# Designing an antibody Fv against an X8 domain-containing protein

The target is an X8 domain-containing protein from flowering plants (Mesangiospermae). The site is a largely helical surface, mixing hydrophobic and polar side chains and bordered by loops.

Target sequence: MAANLFAYIFLLLSVGTLRTLEADKTWCVAKPSSSQSELLENVNFACSQVDCRILEKGGACYLPDNLINHASIAMNIYYQCKGRNSWNCHFGNTGLITLTDPSK

Starting Fv: VH: EVQLVQSGAEVKKPGASVKVSCKASGYNDEKPKYHWVRQAPGQGLEWIGYIFPEFGIITYRRKFQGRVTMTADTSTSTVYMELSSLRSEDTAVYYCARTRFYRIYPEYWGQGTLVTVSS VL: DVQVTQSPSSLSASVGDRVTITCRSSQSLFGGGGAGFPSWYLHKPGKAPQLLIYERSKRASGVPDRFSGSGSGTDFTLTISSLQPEDFATYYCQQYGFGQITFGQGTKVEIK

In silico complex, binder last:
């Protein structure tokens, strides 16, 4: 294998990585398998640290009115606020990193 | 404005049980959580637990596990706390308090219910 | 359980004094498993507790701007910039962590 081939592969991966990082907006949502108790604890934890008023009745993210939606939005607000590090979406193994904005 | 009205003072003997009620009115959120907190004479506030009636989720402080039961009647907007196997140390003012689904801190408080345990 | 210690346990002060009350937790409020920012309450004998500060530094509705909260890590502070006659009461910090709510032991603010 020529050293030039490895350099091209590495350069292509680096360019792809840079585009991914530059366009990389990730979100944190609850795993579908999360229990109601786990989802509530995630809301309690996240909203003890960040402003969750967007989830109040009449707020922009109140609908759909169900616990997994509300927990996912709360978890994501926390995740974004803390800088989108992977451990900020762990939530006792109930968090899932995604490319889709859950507040939509 | 939210109002929480608790049942009246109780006098109990050691070994008995007490059930305190807390009725909410003026209520402007759909998914309240209710806390119970007590204060014994000369002591600070002590959290007992909370109930989230919408999902039937209840969390007790470990100290009270096995002696406390929290229930709710959503049709009357009333929550209850029952403390069993009463001892003189359980003499206290018992408060209910309410908060929104997306908050954990007690926000609105009832007037308190004095429970006296004496032989 | 997260343990919460307030300091001082009591103090004597005059109207107009600046009062500072501290709240220290046994663990960081940001160590995983549900730690959060503290809340502060005012409690007078014969009355229900009143929420003053939530989420570390936010004043509850109707709370005068002489009340402020600050801090980070394990150390948090309630400050009353100019004590008023209605402020003589017992103050509690409250923290949430590991699925539990814990109140500090209280700080009694008495008239000098």
């Amino acid at each position: 294998m020529a050293a030039n081939l490895f350099a091209y592969i590495f350069l292509l991966l680096s360019v792809g990585t840079l585009r991914t990082l530059e366009a990389d907006k990730t979100w944190c949502v609850a795993k579908p398998s999360s229990s109601q108790s786990e989802l509530l604890e995630n809301v309690n934890f996240a909203c003890s640290q960040v402003d969750c008023r967007i989830l109040e009745k009449g707020g922009a993210c109140y609908l759909p009115d169900n616990l997994i939606n509300h927990a996912s939005i709360a978890m994501n607000i926390y995740y974004q606020c803390k800088g989108r590090n992977s451990w900020n979406c762990h939530f006792g193994n109930t968090g899932l990193i995604t490319l889709t904005d859950p507040s939509k | 404005e939210v109002q929480l009205v608790q049942s009246g003072a109780e006098v109990k003997k050691p070994g008995a049980s007490v059930k305190v009620s807390c009725k909410a009115s003026g209520y402007n959120d759909e998914k309240p959580k209710y806390h119970w907190v007590r204060q014994a004479p000369g002591q600070g506030l002590e959290w007992i637990g909370y109930i989230f009636p919408e999902f039937g989720i209840i969390t007790y402080r470990r100290k009270f596990q096995g002696r406390v039961t929290m229930t709710a009647d959503t049709s009357t907007s009333t929550v209850y706390m029952e403390l069993s196997s009463l001892r003189s140390e359980d003499t206290a003012v018992y408060y209910c308090a309410r908060t929104r689904f997306y908050r954990i801190y007690p926000e609105y408080w009832g007037q308190g219910t004095l429970v006296t345990v004496s032989s | 359980d997260v343990q919460v210690t307030q300091s001082p346990s009591s103090l004597s002060a005059s109207v107009g004094d600046r009062v500072t009350i501290t709240c220290r937790s046994s663990q960081s409020l940001f160590g995983g498993g549900g730690a959060g920012f503290p809340s502060w309450y005012l409690h007078k004998p014969g009355k229900a507790p009143q929420l003053l500060i939530y989420e570390r530094s936010k004043r509850a509705s109707g709370v005068p701007d002489r009340f402020s909260g600050s801090g980070s890590g394990t150390d948090f502070t309630l400050t009353i910039s100019s004590l008023q006659p209605e402020d003589f009461a017992t103050y509690y910090c409250q923290q949430y962590g590991f699925g539990q709510i814990t109140f500090g032991q209280g700080t009694k603010v008495e008239i000098k």

Every structure here is computed, and each mutation's effect is inferred from the predicted interface rather than measured. Antibody residues are labelled heavy or light and numbered sequentially along each chain; unlabelled residues belong to the target. Each trial modifies the incumbent, the best design so far.

## Trial 1: heavy Y102H and light F37Q

Problem: What do these mutations do to predicted affinity?

Solution: Nothing meaningful, so the incumbent stays. In CDR-H3, heavy Y102 rests against V43, C52, L55, E56 and H70. The smaller histidine retains only L55 and H70, including the H70 hydrogen bond. Light Q37 replaces packing on Q49 and a backbone bond with S48 with a hydrogen bond to the Q49 backbone.

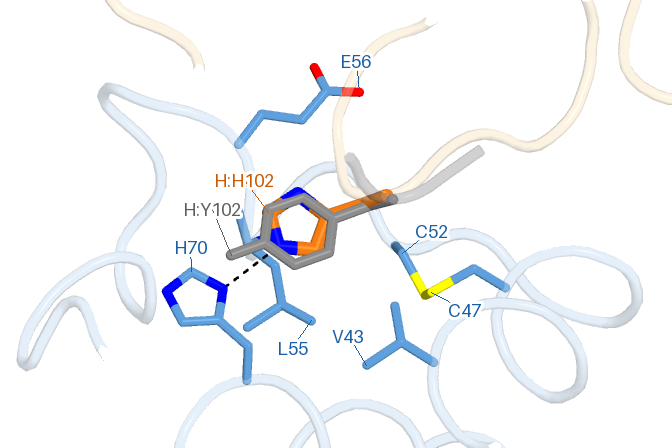
Heavy Y102H beside V43, L55 and H70, with the old side chain gray, the new one orange and target residues blue. The close-ups each come from a single predicted structure, whose polar contacts are dashed; the text follows the consensus of the predictions, so the two can differ.

## Trial 2: heavy Y102W and light G36D

Problem: Is this variant predicted to outperform the incumbent?

Solution: No, it underperforms and is dropped. Heavy W102 lies against C52, R53 and E56, losing V43, L55 and the H70 hydrogen bond, while heavy F101 leaves L67. Light G36 grazed S48 and Q49; aspartate finds no steady partner. Either the bulkier ring or the added charge could be responsible.

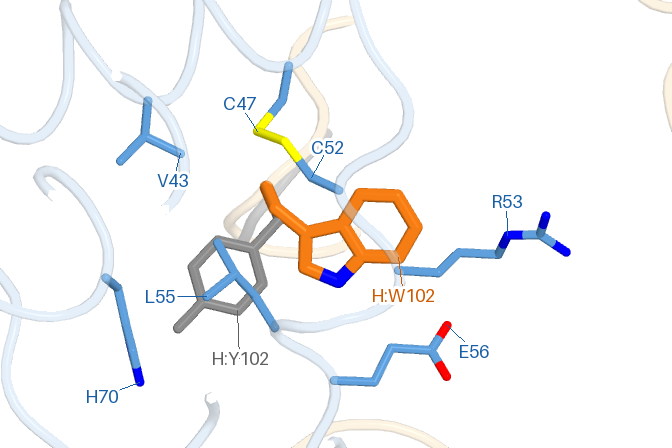
Heavy Y102W near C52, R53, E56 and H70.

## Trial 3: light L29S

Problem: True or false: this mutation boosts predicted affinity.

Solution: False; it stays level, and leucine remains. Light L29, in CDR-L1, hydrogen-bonds to Q49 through its backbone. Serine also bonds to Q49 and meets F45, while light G31 gains a backbone bond with F91. These additions bring no evident benefit.

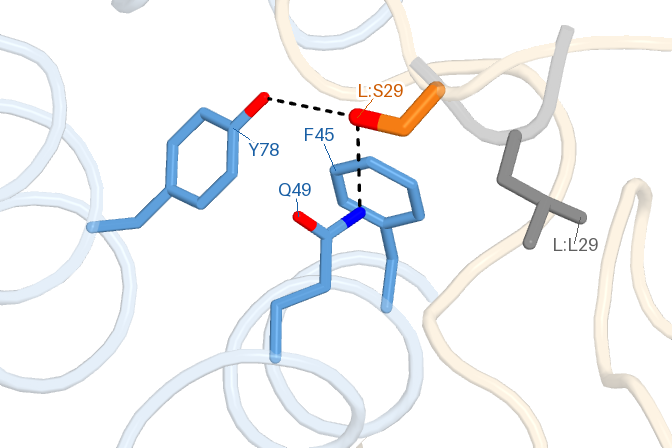
Light L29S near F45, Q49 and Y78, with the old binder overlaid on the new pose.

## Trial 4: heavy F101Q

Problem: Does this mutation leave modelled affinity intact?

Solution: Yes, though it is not adopted. Heavy F101 nestles against L40, V43, L67 and H70, whereas glutamine only brushes Y62 and H70. Neighbouring heavy Y102 picks up L67, which may offset the lost hydrophobic contact.

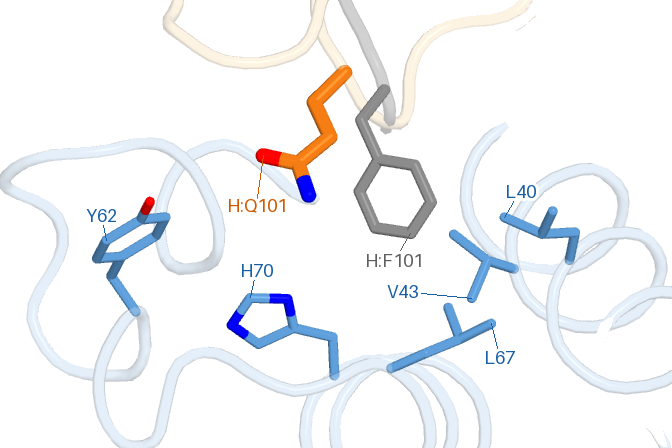
Heavy F101Q among L40, V43, Y62, L67 and H70.

## Trial 5: heavy I57V and heavy I104V

Problem: Would this pair be expected to mature affinity?

Solution: No, predicted affinity stays flat and the incumbent stands. Each side chain loses one carbon. Heavy V57, in CDR-H2, keeps L40 but releases Q36; heavy V104 keeps N44 and adds S48. Heavy F55 replaces heavy Y50 against L40, so that leucine appears to stay covered.

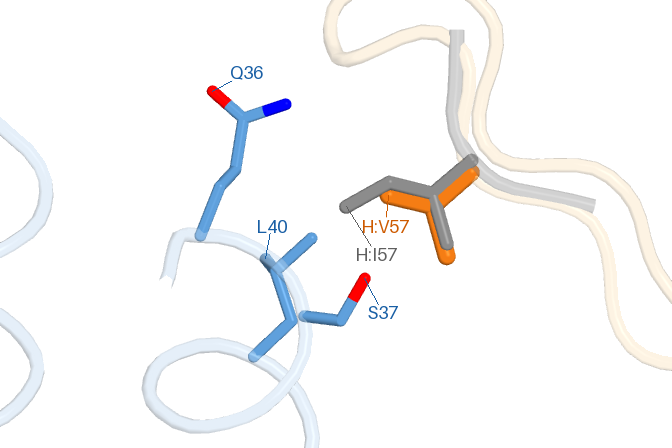
Heavy I57V beside Q36, S37 and L40.

## Trial 6: heavy I57V and heavy R100P

Problem: Suppose these are swapped in. Is that a predicted upgrade?

Solution: More of a wash, and neither is kept. Heavy V57 again holds L40 without Q36. Neither arginine nor proline at heavy 100 contacts the target steadily. Elsewhere, heavy F55 gains a backbone hydrogen bond to Q36 and heavy Y102 loses L55.

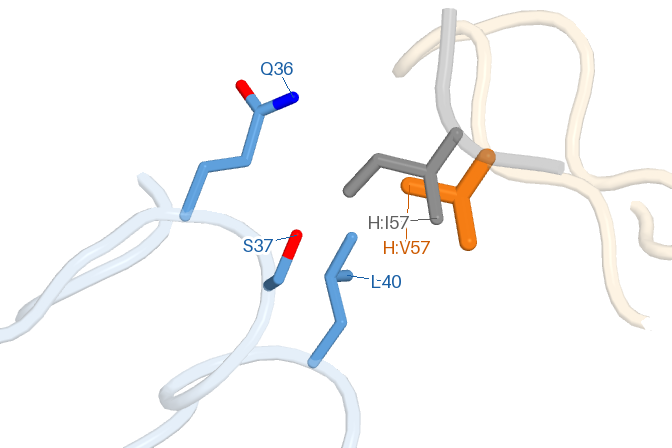
Heavy I57V with Q36, S37 and L40.

## Trial 7: light Y96I

Problem: What does this mutation do to computed affinity?

Solution: It lowers it, so tyrosine stays. Light Y96, in CDR-L3, hydrogen-bonds to E41 and leans on N44. Isoleucine has no hydroxyl for that bond, which may matter in this incumbent. The variant's pose is too uncertain to describe new contacts.

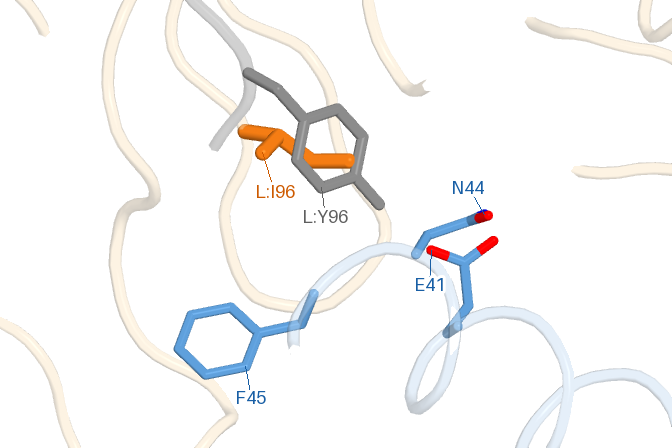
Light Y96I near E41, N44 and F45.

## Trial 8: heavy K33Y

Problem: Is it correct that this variant beats the incumbent in predicted binding?

Solution: Correct, and it becomes the incumbent. Heavy K33, in CDR-H1, offered a hydrogen bond to N44. Tyrosine preserves that bond and also presses against L40 and N44. A ring with a polar tip plausibly suits this mixed patch better than a flexible, charged chain.

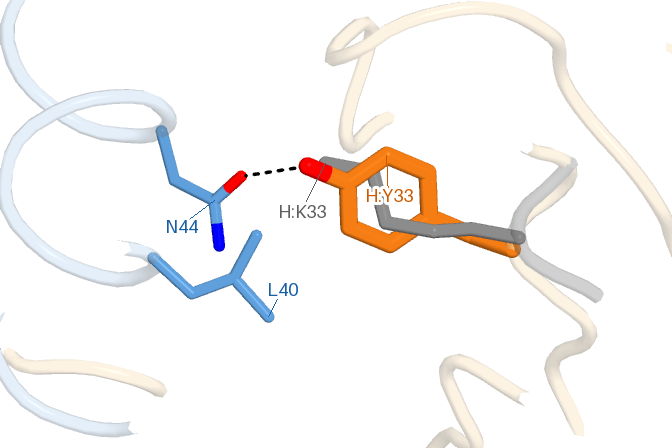
Heavy K33Y beside L40 and N44.

## Trial 9: heavy Y33H and light G31Q

Problem: True or false: this pair raises modelled affinity.

Solution: False; it holds level, leaving the incumbent in place. Heavy H33 keeps the N44 hydrogen bond without tyrosine's packing, and light Y96 loses its E41 bond. Light G31 grazed Y78, whereas glutamine rests on W87. Light G32 gains a backbone bond with F91 and light E55 meets S48, so gains may balance losses.

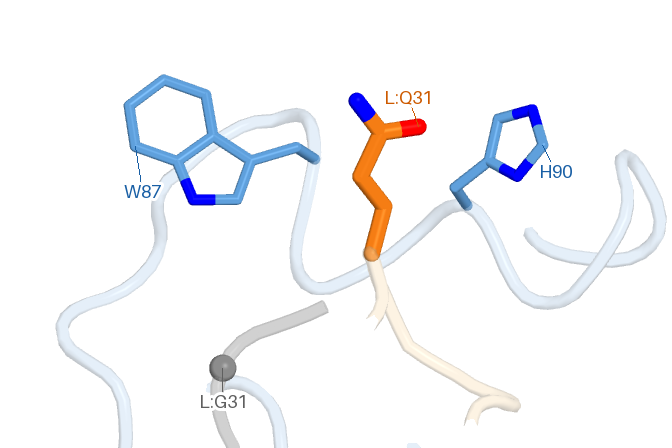
Light G31Q near W87 and H90, with the old binder overlaid on the new pose.

## Trial 10: light G34Y

Problem: Does predicted affinity come through this mutation intact?

Solution: Yes, and the incumbent is unchanged. Glycine and tyrosine alike merely skim F45 from CDR-L1, so the added ring apparently finds little to grip. Heavy F101 gains contact with Y62, to no clear effect.

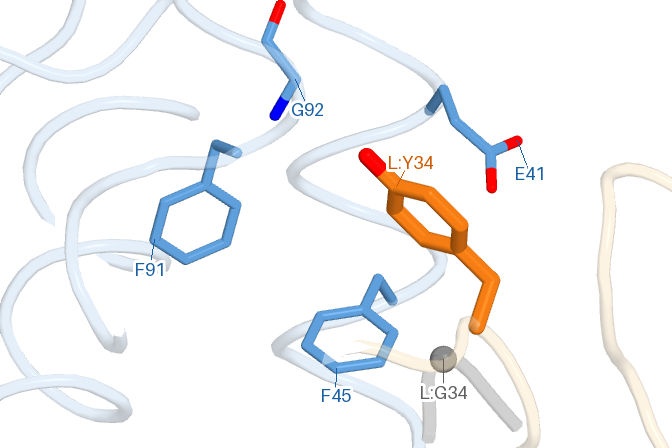
Light G34Y near E41, F45 and F91.

## Trial 11: heavy I104V and light F37V

Problem: Would this count as a predicted affinity-maturing change?

Solution: Yes, and both mutations carry forward. Heavy V104 sits against N44, as isoleucine did. Light V37 packs against S48, giving up the former backbone bond there and the Q49 contact. Heavy F55 gains N66. Smaller side chains may let the helix settle better, but neither mutation is tested alone, and heavy I104V with heavy I57V brought no gain earlier.

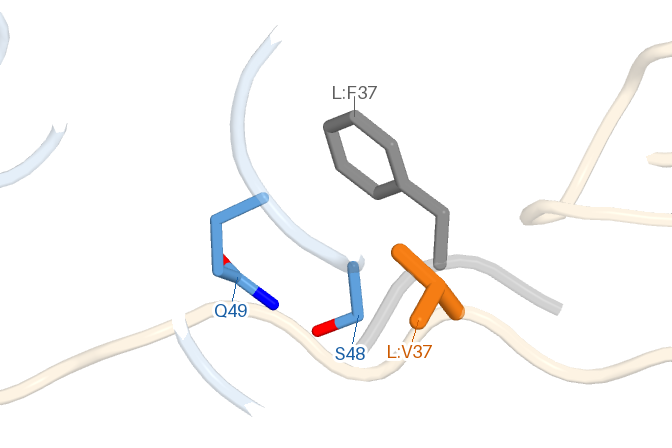
Light F37V beside S48 and Q49.

## Trial 12: light Y96I

Problem: Suppose this mutation enters the present incumbent. Is it an upgrade for modelled binding?

Solution: Yes, an upgrade, giving a new incumbent. Light Y96 hydrogen-bonded to E41 and N44; isoleucine only grazes N44, and the pose shifts. Heavy R103 now lies against C47 and bonds to its backbone, while the heavy V104 backbone bonds to N44. Heavy Y33 releases N44, and heavy K31 loses its Y62 bond.

The same mutation hurt in trial 7. The changes adopted since then probably make this alternative arrangement favorable.

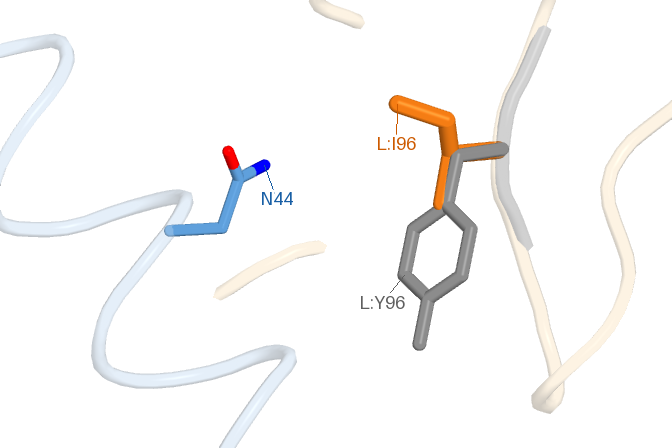
Light Y96I beside N44, with the old binder overlaid on the new pose.

## Trial 13: heavy F55I

Problem: What happens to predicted affinity with this mutation?

Solution: It falls sharply, so phenylalanine stays. Heavy F55, in CDR-H2, covers N66 and L67; isoleucine meets Q36 instead. The pose shifts, with heavy Y33 and heavy Y50 bonding to N44, but heavy Y102 losing L40 and heavy R103 losing C47. The flat ring may brace the pose in a way a branched side chain cannot.

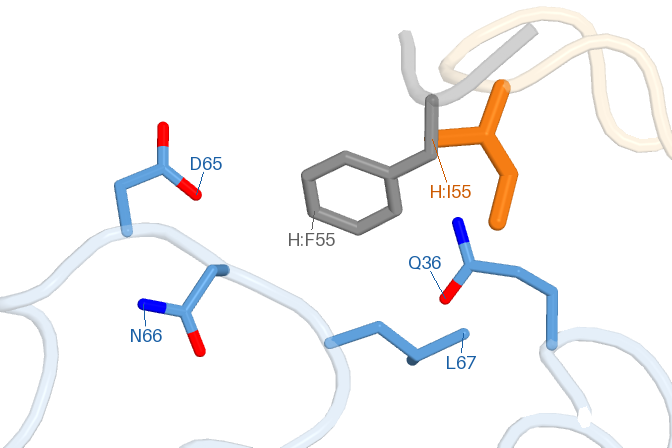
Heavy F55I near Q36, N66 and L67.

## Trial 14: heavy Y33K and heavy R103K

Problem: Does this variant outperform the incumbent in computed binding?

Solution: No, it falls far short and is discarded. Heavy K33 trades tyrosine's L40 packing for an N44 hydrogen bond. Heavy K103 loses arginine's hold on C47 and scarcely reaches N44. As the pose moves, heavy V104 loses its N44 bond, and light E55 and light K58 let go of S48. Either mutation could drive this.

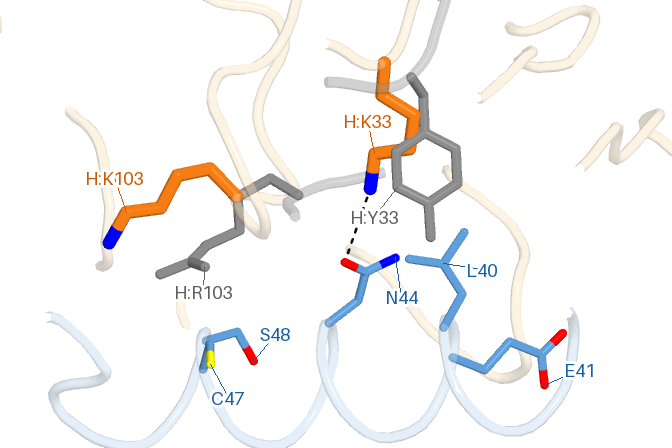
Heavy Y33K and heavy R103K near L40, N44, C47 and S48.

## Trial 15: heavy I57V and heavy R103K

Problem: True or false: these mutations lift predicted affinity.

Solution: False; it stays level and neither is retained. Heavy V57 keeps both Q36 and L40. Heavy K103 loses the packing on C47 but still bonds to its backbone, although light K58 loses its S48 bond. Lysine is tolerated here, suggesting that heavy Y33K, alone or in combination, caused the previous loss.

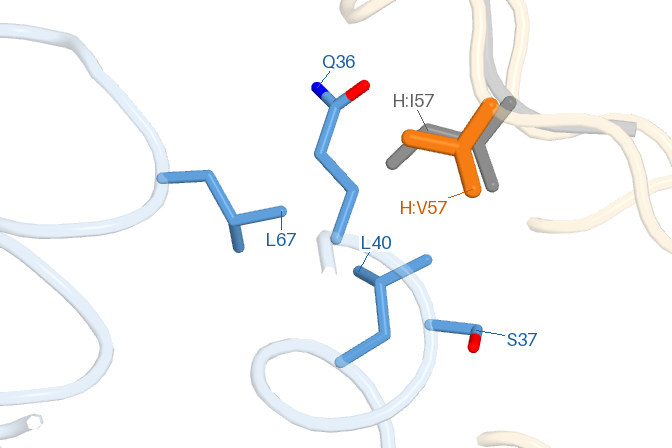
Heavy I57V near Q36, L40 and L67.

## Trial 16: heavy I57M and light E55H

Problem: Do these mutations leave computed affinity intact?

Solution: No, it drops steeply and the incumbent stands. Heavy M57 adds L67 to its Q36 and L40 contacts. Light H55, in CDR-L2, keeps S48 while adding C47 and an N44 hydrogen bond. However, heavy Y102 loses L40 and L67, and heavy R103 loses its C47 bond. The new side chains may compete with CDR-H3 for the same surface, though their effects cannot be separated.

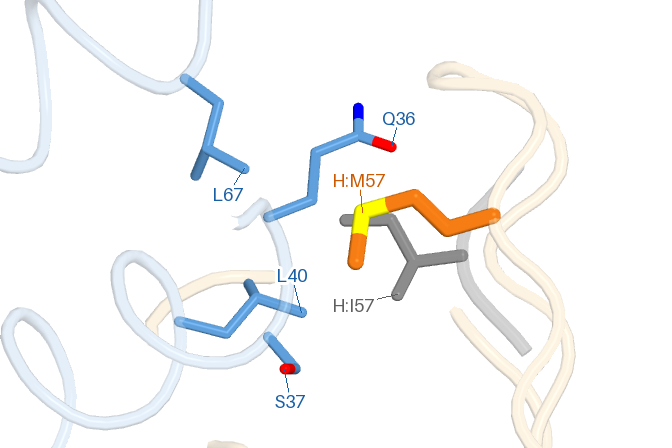
Heavy I57M near Q36, L40 and L67.

## Trial 17: heavy Y33D

Problem: Is this mutation expected to mature affinity?

Solution: No, it severely erodes predicted affinity and is rejected. Heavy Y33 rests on L40, while the aspartate variant has no reliable pose. A short, charged side chain probably suits that leucine poorly, and nearby E41 might repel it.

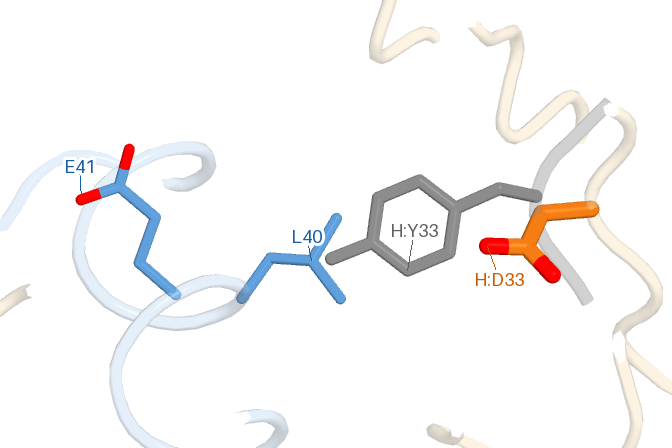
Heavy Y33D beside L40 and E41.

## Trial 18: light G33P

Problem: Suppose proline goes in here. Does predicted binding improve?

Solution: No, it is a wash, and glycine stays. Light G33 has no stable target contact, and proline only brushes F45. Light K58 loses its bond to the S48 backbone, again at no evident cost.

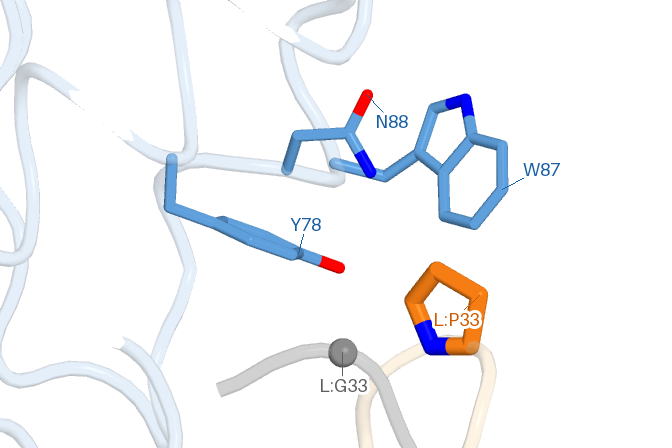
Light G33P near Y78, W87 and N88, with the old binder overlaid on the new pose.

## The final design

The best design comes from trial 12 and carries heavy K33Y, heavy I104V, light F37V and light Y96I. It is predicted to bind far better than the start, with a confidently modelled interface.

Final Fv: VH: EVQLVQSGAEVKKPGASVKVSCKASGYNDEKPYYHWVRQAPGQGLEWIGYIFPEFGIITYRRKFQGRVTMTADTSTSTVYMELSSLRSEDTAVYYCARTRFYRVYPEYWGQGTLVTVSS VL: DVQVTQSPSSLSASVGDRVTITCRSSQSLFGGGGAGVPSWYLHKPGKAPQLLIYERSKRASGVPDRFSGSGSGTDFTLTISSLQPEDFATYYCQQIGFGQITFGQGTKVEIK

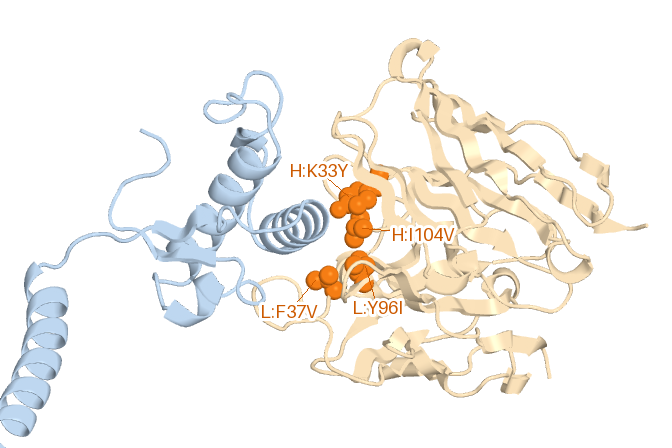
The final complex, with the target pale blue, the binder pale orange and side chains that differ from the start as orange spheres.

## What this target wants

The predictions favor aromatic cover for the hydrophobic patch around L40, V43 and L67. Heavy Y33, heavy Y50 and heavy F52 gather on L40, heavy F55 covers N66 and L67, and heavy Y102 spans the patch while hydrogen-bonding to H70. Heavy 57 accepts isoleucine or valine.

Along the helix, they favor a long hydrogen-bond donor at heavy 103 for the C47 backbone, with arginine retained and lysine tolerated alongside heavy Y33. Compact valines at heavy 104 and light 37 do well as a pair. Isoleucine at light 96 helps with those valines and heavy Y33 present, but hurts in the starting design. The CDR-L1 substitutions tried from light 29 to light 34 make little difference.

The predictions argue against aspartate, and probably lysine, at heavy 33, and against isoleucine at heavy 55. They also disfavor heavy Y102W with light G36D, and heavy I57M with light E55H. New contacts appear to be a poor trade when they displace the final design's CDR-H3 from L40 and C47.